A helical minibinder for a CD94-like protein

The surface that the binder covers is made mostly of loops, with several tyrosines and a few charged side chains among them. It belongs to the target, natural killer cells antigen CD94-like isoform X2 from Protopterus annectens. All structures and binding effects described here are model predictions, not experimental findings.

Target sequence: MEVADYSKNLIVCPNQWLIYNQRCYFISEEKRTRDQSWQYCKSQGAALLTINDKKELDVITALLDKNSYYWIGLSCSMESTLIWDDKTPLQTNLFYKYCYTEYCFAFGLYSEYKHSCYQSERWICEKASTQIQI

The starting binder, 75 residues long: LPPSGEVLAKYMKKAYKLAERLYSSGEITDRYQLVSKVAFYTLDELEEDGEKVSPEVIKFVFKNLDKFIKELFSQ

Predicted starting complex, target first:
């Protein structure tokens, strides 16, 4: 019985999306270029993943296929520094601050730089969950 | 002040030797991963020694390592 007038909110994500810490995550099985991956997330009301802290990083990494790479919301600025698409400050204890604009960051078990963002890789979207008071 | 070309050349000589050692060991098989790893080490060394690491220095280190390591992988 739901007695959630004050104490319960149902956290809802779309089918095939994962729930963690009141956010929804989509981990693709198919591969696309970075731009195509970005467009997919946007079409779903989401964005490419931003990792906010070590705990989130560990949870997401545990869900990944160890032989795959993933486009996320991390790119190299014109100043050769790694930045989040949503301008969240970079966590330098998690990610190295320098990068090369000719390469494209691909998230994974070891993460690596690909020679271009036009390579097809899997991707991860995130968005806020919907809360339904029950 | 940014490091002179002569100063940068000394760091790059060490970087090339590190790249050769890592390549020869077989530990890193991806060219771009090797470039990035050696570049990160070199940029850290510059900062630790008090050199200014400007966008121009970063791009210089990466570009020259990319060129050098491309030759290693083409052999």
């Amino acid at each position: 019985m739901e007695v959630a007038d004050y104490s319960k909110n149902l956290i809802v994500c779309p089918n095939q999306w994962l729930i963690y810490n009141q956010r929804c995550y989509f981990i693709s099985e198919e591969k696309r270029t970075r731009d195509q991956s970005w467009q997919y997330c946007k079409s779903q009301g989401a964005a490419l993943l931003t990792i906010n802290d070590k705990k989130e990083l560990d949870v997401i990494t545990a869900l990944l296929d160890k032989n795959s790479y993933y486009w996320i919301g991390l790119s190299c600025s014109m100043e050769s520094t790694l930045i989040w698409d949503d301008k969240t400050p970079l966590q330098t204890n998690l990610f190295y601050k320098y990068c090369y604009t000719e390469y494209c960051f691909a998230f994974g078990l070891y993460s690596e730089y690909k020679h271009s963002c036009y390579q097809s890789e899997r991707w991860i979207c995130e968005k806020a969950s919907t809360q339904i008071q029950i | 002040l940014p490091p002179s070309g002569e100063v940068l050349a000394k760091y790059m000589k060490k970087a090339y030797k590190l790249a050769e050692r890592l390549y020869s060991s077989g530990e890193i098989t991806d060219r771009y991963q090797l470039v990035s790893k050696v570049a990160f080490y070199t940029l850290d060394e510059l900062e630790e020694d008090g050199e200014k690491v400007s966008p121009e220095v970063i791009k210089f280190v990466f570009k020259n390592l990319d060129k050098f390591i491309k030759e290693l992988f083409s052999q």

The model cannot place this starting binder on the target with confidence. Each step makes one or two replacements in the best design so far and is compared with that design.

1. E47K, in the binder's second helix, is inferior by the score. It turns a negative side chain into a positive one, but neither version has a reliable position on the target, so there are no contacts to explain the difference. Glu47 stays.

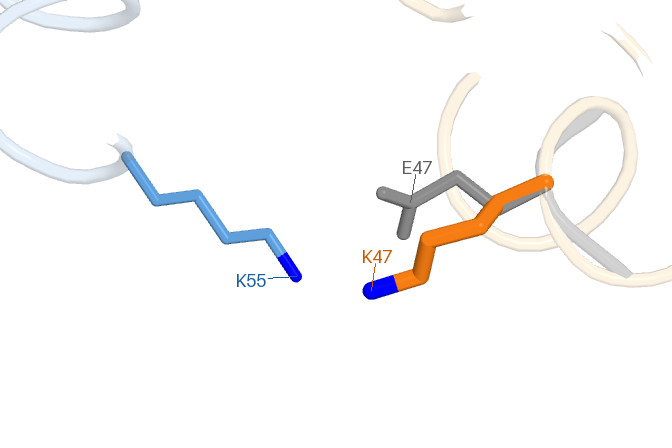
E47K near target Lys55, with the old binder laid onto the new pose, the old side chain in gray, the new one in orange and target residues in blue. Throughout, dashed lines are the polar contacts of just the one model drawn; the description keeps to bonds found in a majority of the models.

2. S36N+K37R, also in the second helix, is favored by the calculation. The binder now has a credible placement, in which Asn36 brushes target Tyr103, Glu112, Tyr113 and Lys114, while Arg37 makes no consistent contact. Both new side chains offer more hydrogen-bonding groups, but such light contacts explain little, and neither replacement can be credited alone. The pair is carried forward.

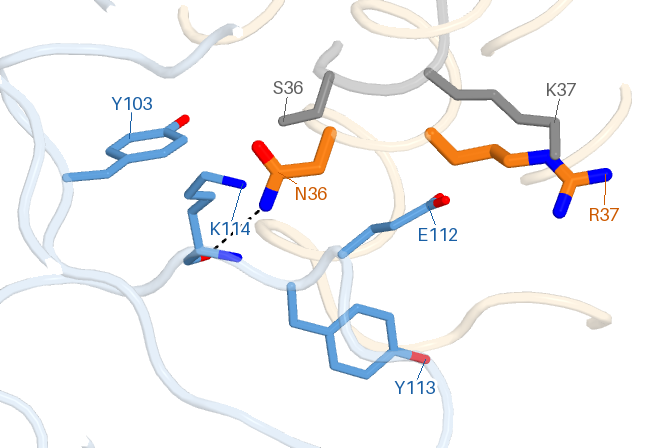
S36N+K37R with target Tyr103, Glu112, Tyr113 and Lys114.

3. Y32H is predicted to destabilize the complex greatly. Binder Tyr32, in the second helix, rests against target Tyr103, and with histidine there the model no longer docks the binder convincingly. The smaller, more polar ring probably makes a poorer packing partner. Tyr32 is retained.

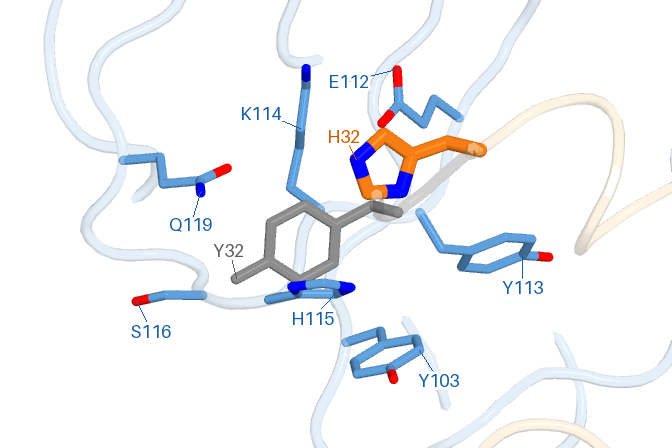
Y32H among target Tyr103, Glu112, Tyr113, Lys114, His115, Ser116 and Gln119.

4. With L43Y, the design is far inferior by the score. Leu43, further along the same helix, packs against target Tyr98, whereas the variant has no dependable binding position. Two aromatic rings can pair well, but a long, rigid tyrosine may not fit where the branched leucine does. The replacement is dropped.

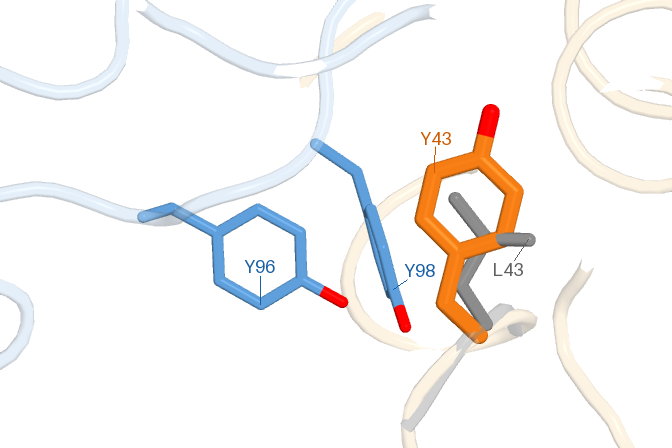
L43Y beside target Tyr96 and Tyr98, with the variant laid onto the earlier design's pose.

5. V35E+F62H is strongly disfavored by the calculation. Val35 in the binder's second helix lies against target Tyr103, and Phe62 in its third helix covers target Cys99 and Tyr100. Once both become polar, the placement is uncertain. Losing nonpolar packing is a plausible cause, though the damage could come from either change or both. Neither is kept.

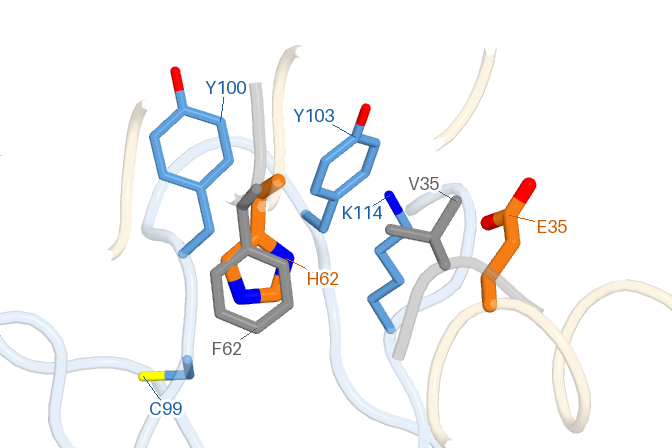
V35E+F62H with target Cys99, Tyr100, Tyr103 and Lys114.

6. F40N, in the second helix, is predicted to stabilize the complex greatly. Phe40 packs against target Tyr96, while Asn40 touches both Tyr96 and Tyr98 and hydrogen bonds to the Tyr98 backbone. Elsewhere, binder Gln33 gains a hydrogen bond to the backbone of target Tyr110, and binder Arg37 gains one to Tyr96. In exchange, binder Asp44 loses its hydrogen bond and packing with Tyr96, and binder Glu47 stops packing against Tyr98. Loops often leave backbone groups unpaired, and a small amide can satisfy one as a phenyl ring cannot, perhaps also letting the helix seat itself better. This becomes the best design so far.

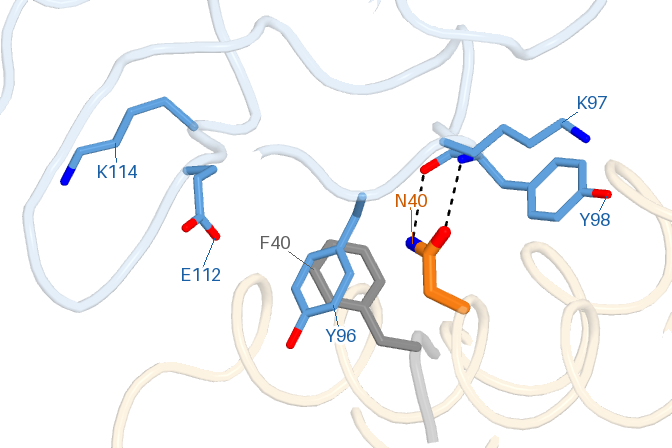
F40N with target Tyr96, Lys97, Tyr98, Glu112 and Lys114.

7. Q33Y leaves the score about level. Gln33, in the second helix, touches target Ser111 and hydrogen bonds to the Tyr110 backbone. Tyrosine gives up that bond but lies against both Ser111 and Glu112, while binder Arg37 gains packing on target Tyr96. The added surface appears to offset the lost bond. With no clear gain, Gln33 remains.

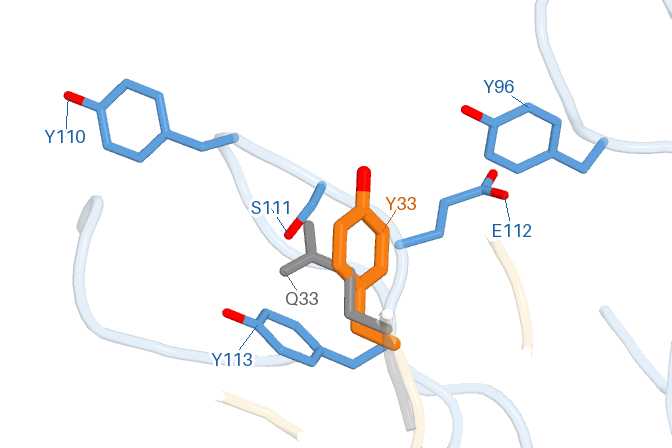
Q33Y with target Tyr96, Tyr110, Ser111, Glu112 and Tyr113.

8. The calculation strongly disfavors L43W. Tryptophan still reaches target Tyr98, as leucine does, but binder Asn40 loses both its packing and its backbone hydrogen bond with that residue, and binder Arg37 loses its bond to Tyr96. The bulky ring seems to prop the helix away from its other partners. A side chain can thus keep its own contact while costing its neighbors theirs. Leu43 stays.

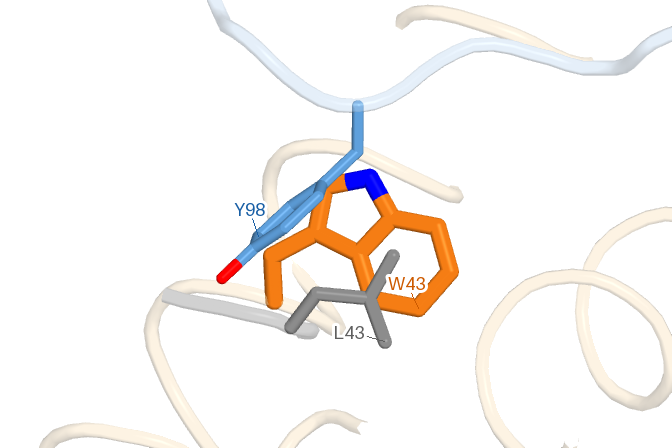
L43W next to target Tyr98.

9. D66N, in the third helix, is inferior by the score. Asp66 touches target Tyr100 and Tyr103 and hydrogen bonds to Tyr103. Asparagine preserves both interactions with Tyr103 but leaves Tyr100. Binder Val35 also comes off Tyr103, and binder Lys59 loses a hydrogen bond to the backbone of target Met78. Since the two side chains have nearly the same shape, the charge may matter: a carboxylate generally accepts a stronger bond from a tyrosine hydroxyl than an amide does. Asp66 is kept.

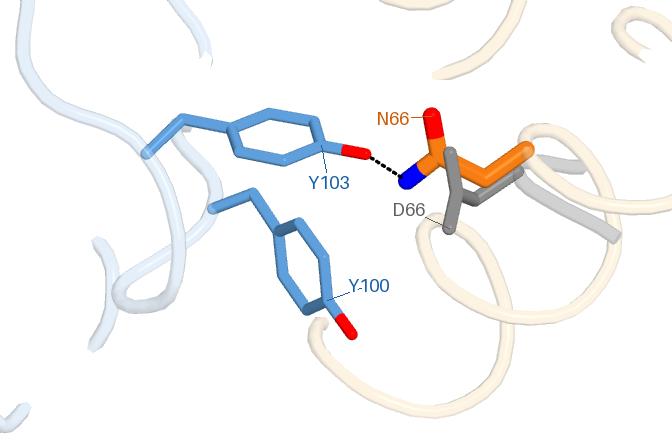
D66N beside target Tyr100 and Tyr103.

10. P55K+F62N, both in the third helix, is predicted to destabilize the complex severely. Lys55 keeps the proline's contact with target Glu79 and adds a salt bridge to it. Asn62, however, reaches only Tyr100, where phenylalanine spans target Tyr98, Cys99 and Tyr100. Three hydrogen bonds also disappear, from binder Gln33, Arg37 and Lys59 to the target's Tyr110 backbone, Tyr96 and Met78 backbone, respectively. Removing the broad ring is a likely cause, but the replacements are not tested separately. Both are discarded.

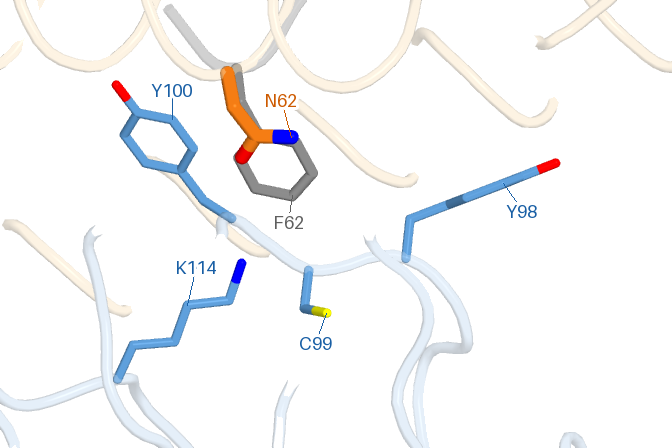
F62N with target Tyr98, Cys99, Tyr100 and Lys114.

11. D30N+L43Y is far inferior by the score. Asp30, in a binder loop, hydrogen bonds to target Ser111, and Leu43 sits against target Tyr98, but the variant cannot be positioned reliably. L43Y alone has a similar effect in step 4, so it could account for this result, leaving the effect of D30N unknown. The pair is not kept.

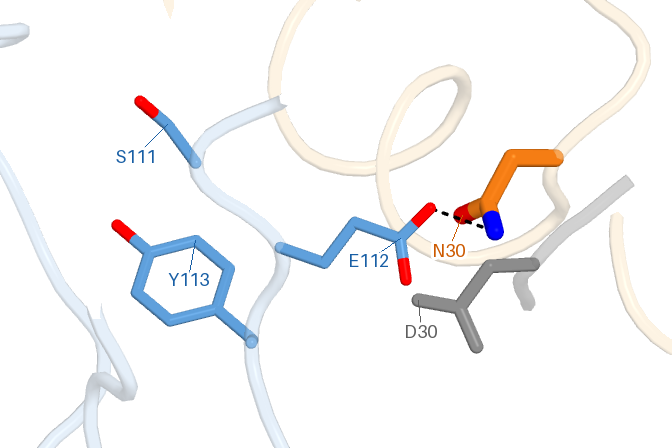
D30N near target Ser111, Glu112 and Tyr113.

12. E47D is superior by the score. Binder Glu47 forms a salt bridge with target Lys97 and a hydrogen bond with Tyr98, whereas the shorter aspartate only grazes Tyr98, so the contacts do not explain the gain. Exposed salt bridges can be worth little once the costs of shedding water and fixing flexible side chains are paid. Together with step 1, this suggests that the position suits a negative charge without needing the bridge. Asp47 is carried forward.

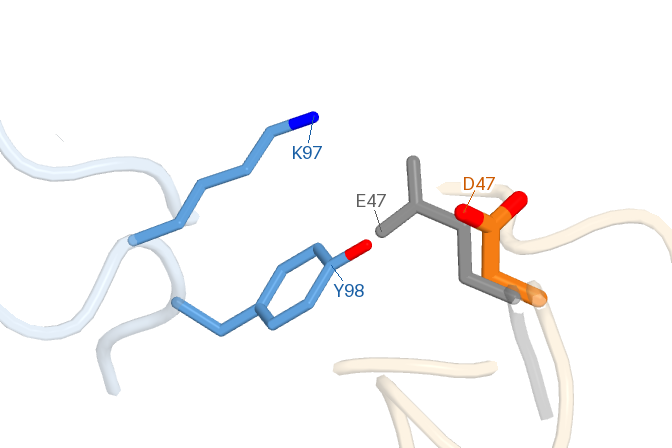
E47D with target Lys97 and Tyr98.

13. D66Y is heavily disfavored by the calculation. The new ring packs against target Tyr103 but lacks the aspartate's hydrogen bond to it and its contact with Tyr100, and binder Val35 comes off Tyr103. There are gains elsewhere: binder Arg37 packs on target Tyr96, Asn40 bonds to the backbone of target Lys97, and Lys59 touches target Thr101. These apparently cannot make up for losing a compact hydrogen-bond acceptor. Asp66 remains.

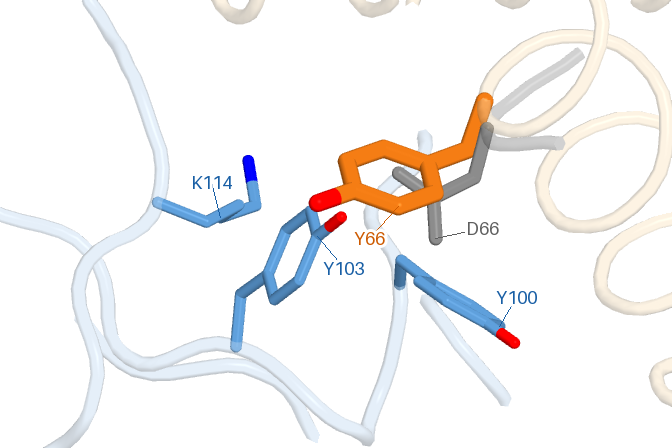
D66Y with target Tyr100, Tyr103 and Lys114.

14. For D66A, the prediction is a large destabilization of the complex. Alanine makes no lasting contact with the target, giving up the aspartate's packing on Tyr100 and Tyr103 and its hydrogen bond to Tyr103. Both replacements that lose this bond cost more than asparagine, which keeps it, suggesting that the bond is central to the position's role. The replacement is dropped.

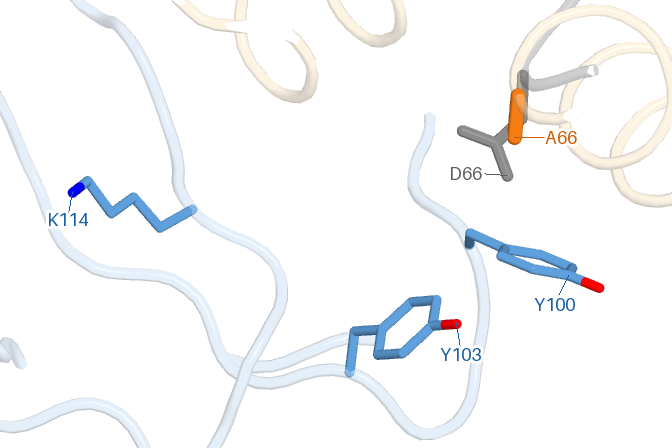
D66A with target Tyr100, Tyr103 and Lys114.

15. L43K is far inferior by the score. The leucine's packing against target Tyr98 gives way to a binder with no trustworthy placement. Lysine may bring a charge into a nonpolar contact, and it lacks leucine's branched shape. Taken with tyrosine and tryptophan, it points to a site that needs a nonpolar side chain of moderate size. Leu43 is retained.

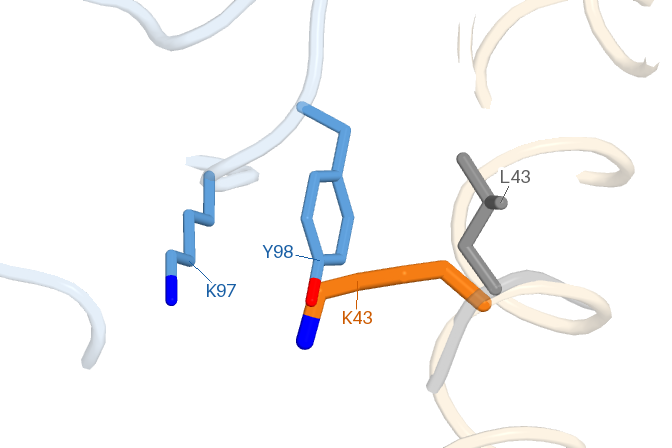
L43K near target Lys97 and Tyr98, with the variant laid onto the earlier design's pose.

16. The calculation disfavors Y32P. Binder Tyr32 now packs against both target Tyr103 and Tyr113, while proline reaches only Tyr113. As with histidine, the smaller side chain probably covers this aromatic surface less well. Proline can also strain a helix, though it is often tolerated near the start of one. Tyr32 stays.

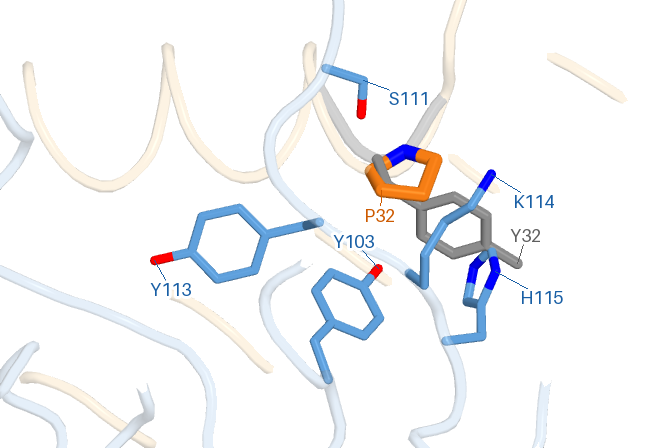
Y32P among target Tyr103, Ser111, Tyr113, Lys114 and His115.

The best design overall comes from step 12 and carries S36N+K37R+F40N+E47D. It is far superior to the start by the score, and its interface is predicted with confidence.

Final sequence: LPPSGEVLAKYMKKAYKLAERLYSSGEITDRYQLVNRVANYTLDELDEDGEKVSPEVIKFVFKNLDKFIKELFSQ

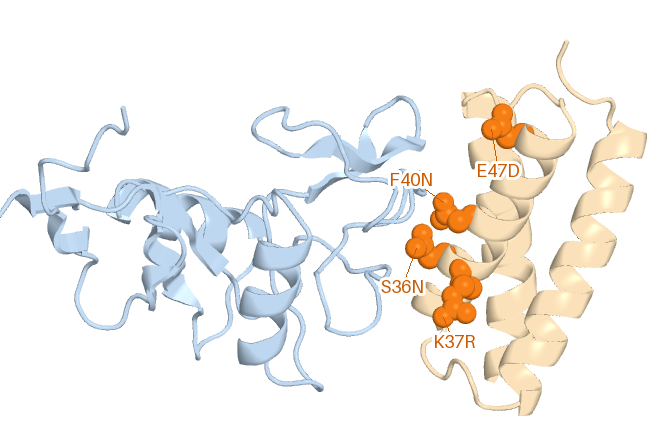
The final complex, with the target in pale blue, the binder in pale orange and side chains that differ from the start as orange spheres.

The predictions favor a binder that covers the target's tyrosines with closely fitting side chains and a few well-placed hydrogen bonds. On the second helix, they favor a large aromatic at position 32 against target Tyr103 and Tyr113, a small amide at 40 bonding to the Tyr98 backbone, and leucine at 43 against Tyr98. Binder Asn36 and Arg37, favored as a pair, respectively pack on and hydrogen bond to target Tyr96. On the third helix, aspartate is preferred at 66, where it touches target Tyr100 and bonds to Tyr103.

Nonpolar binder residues complete the modelled interface: Phe62 over target Tyr98, Cys99 and Tyr100, Val35 on Tyr103, and Pro55 on Glu79. These three are changed only in paired replacements, so their individual importance is less certain. Binder Val53 on Tyr98 and Ile58 on Ser80 and Tyr98 are untested. Position 33 accepts glutamine or tyrosine, and 47 does best with a short acid.

The calculations argue against aromatic bulk or a positive charge at 43, a smaller ring at 32, and giving up the carboxylate at 66. They also caution against judging a design by its salt bridges, since one can be lost as the prediction improves and another gained as it worsens.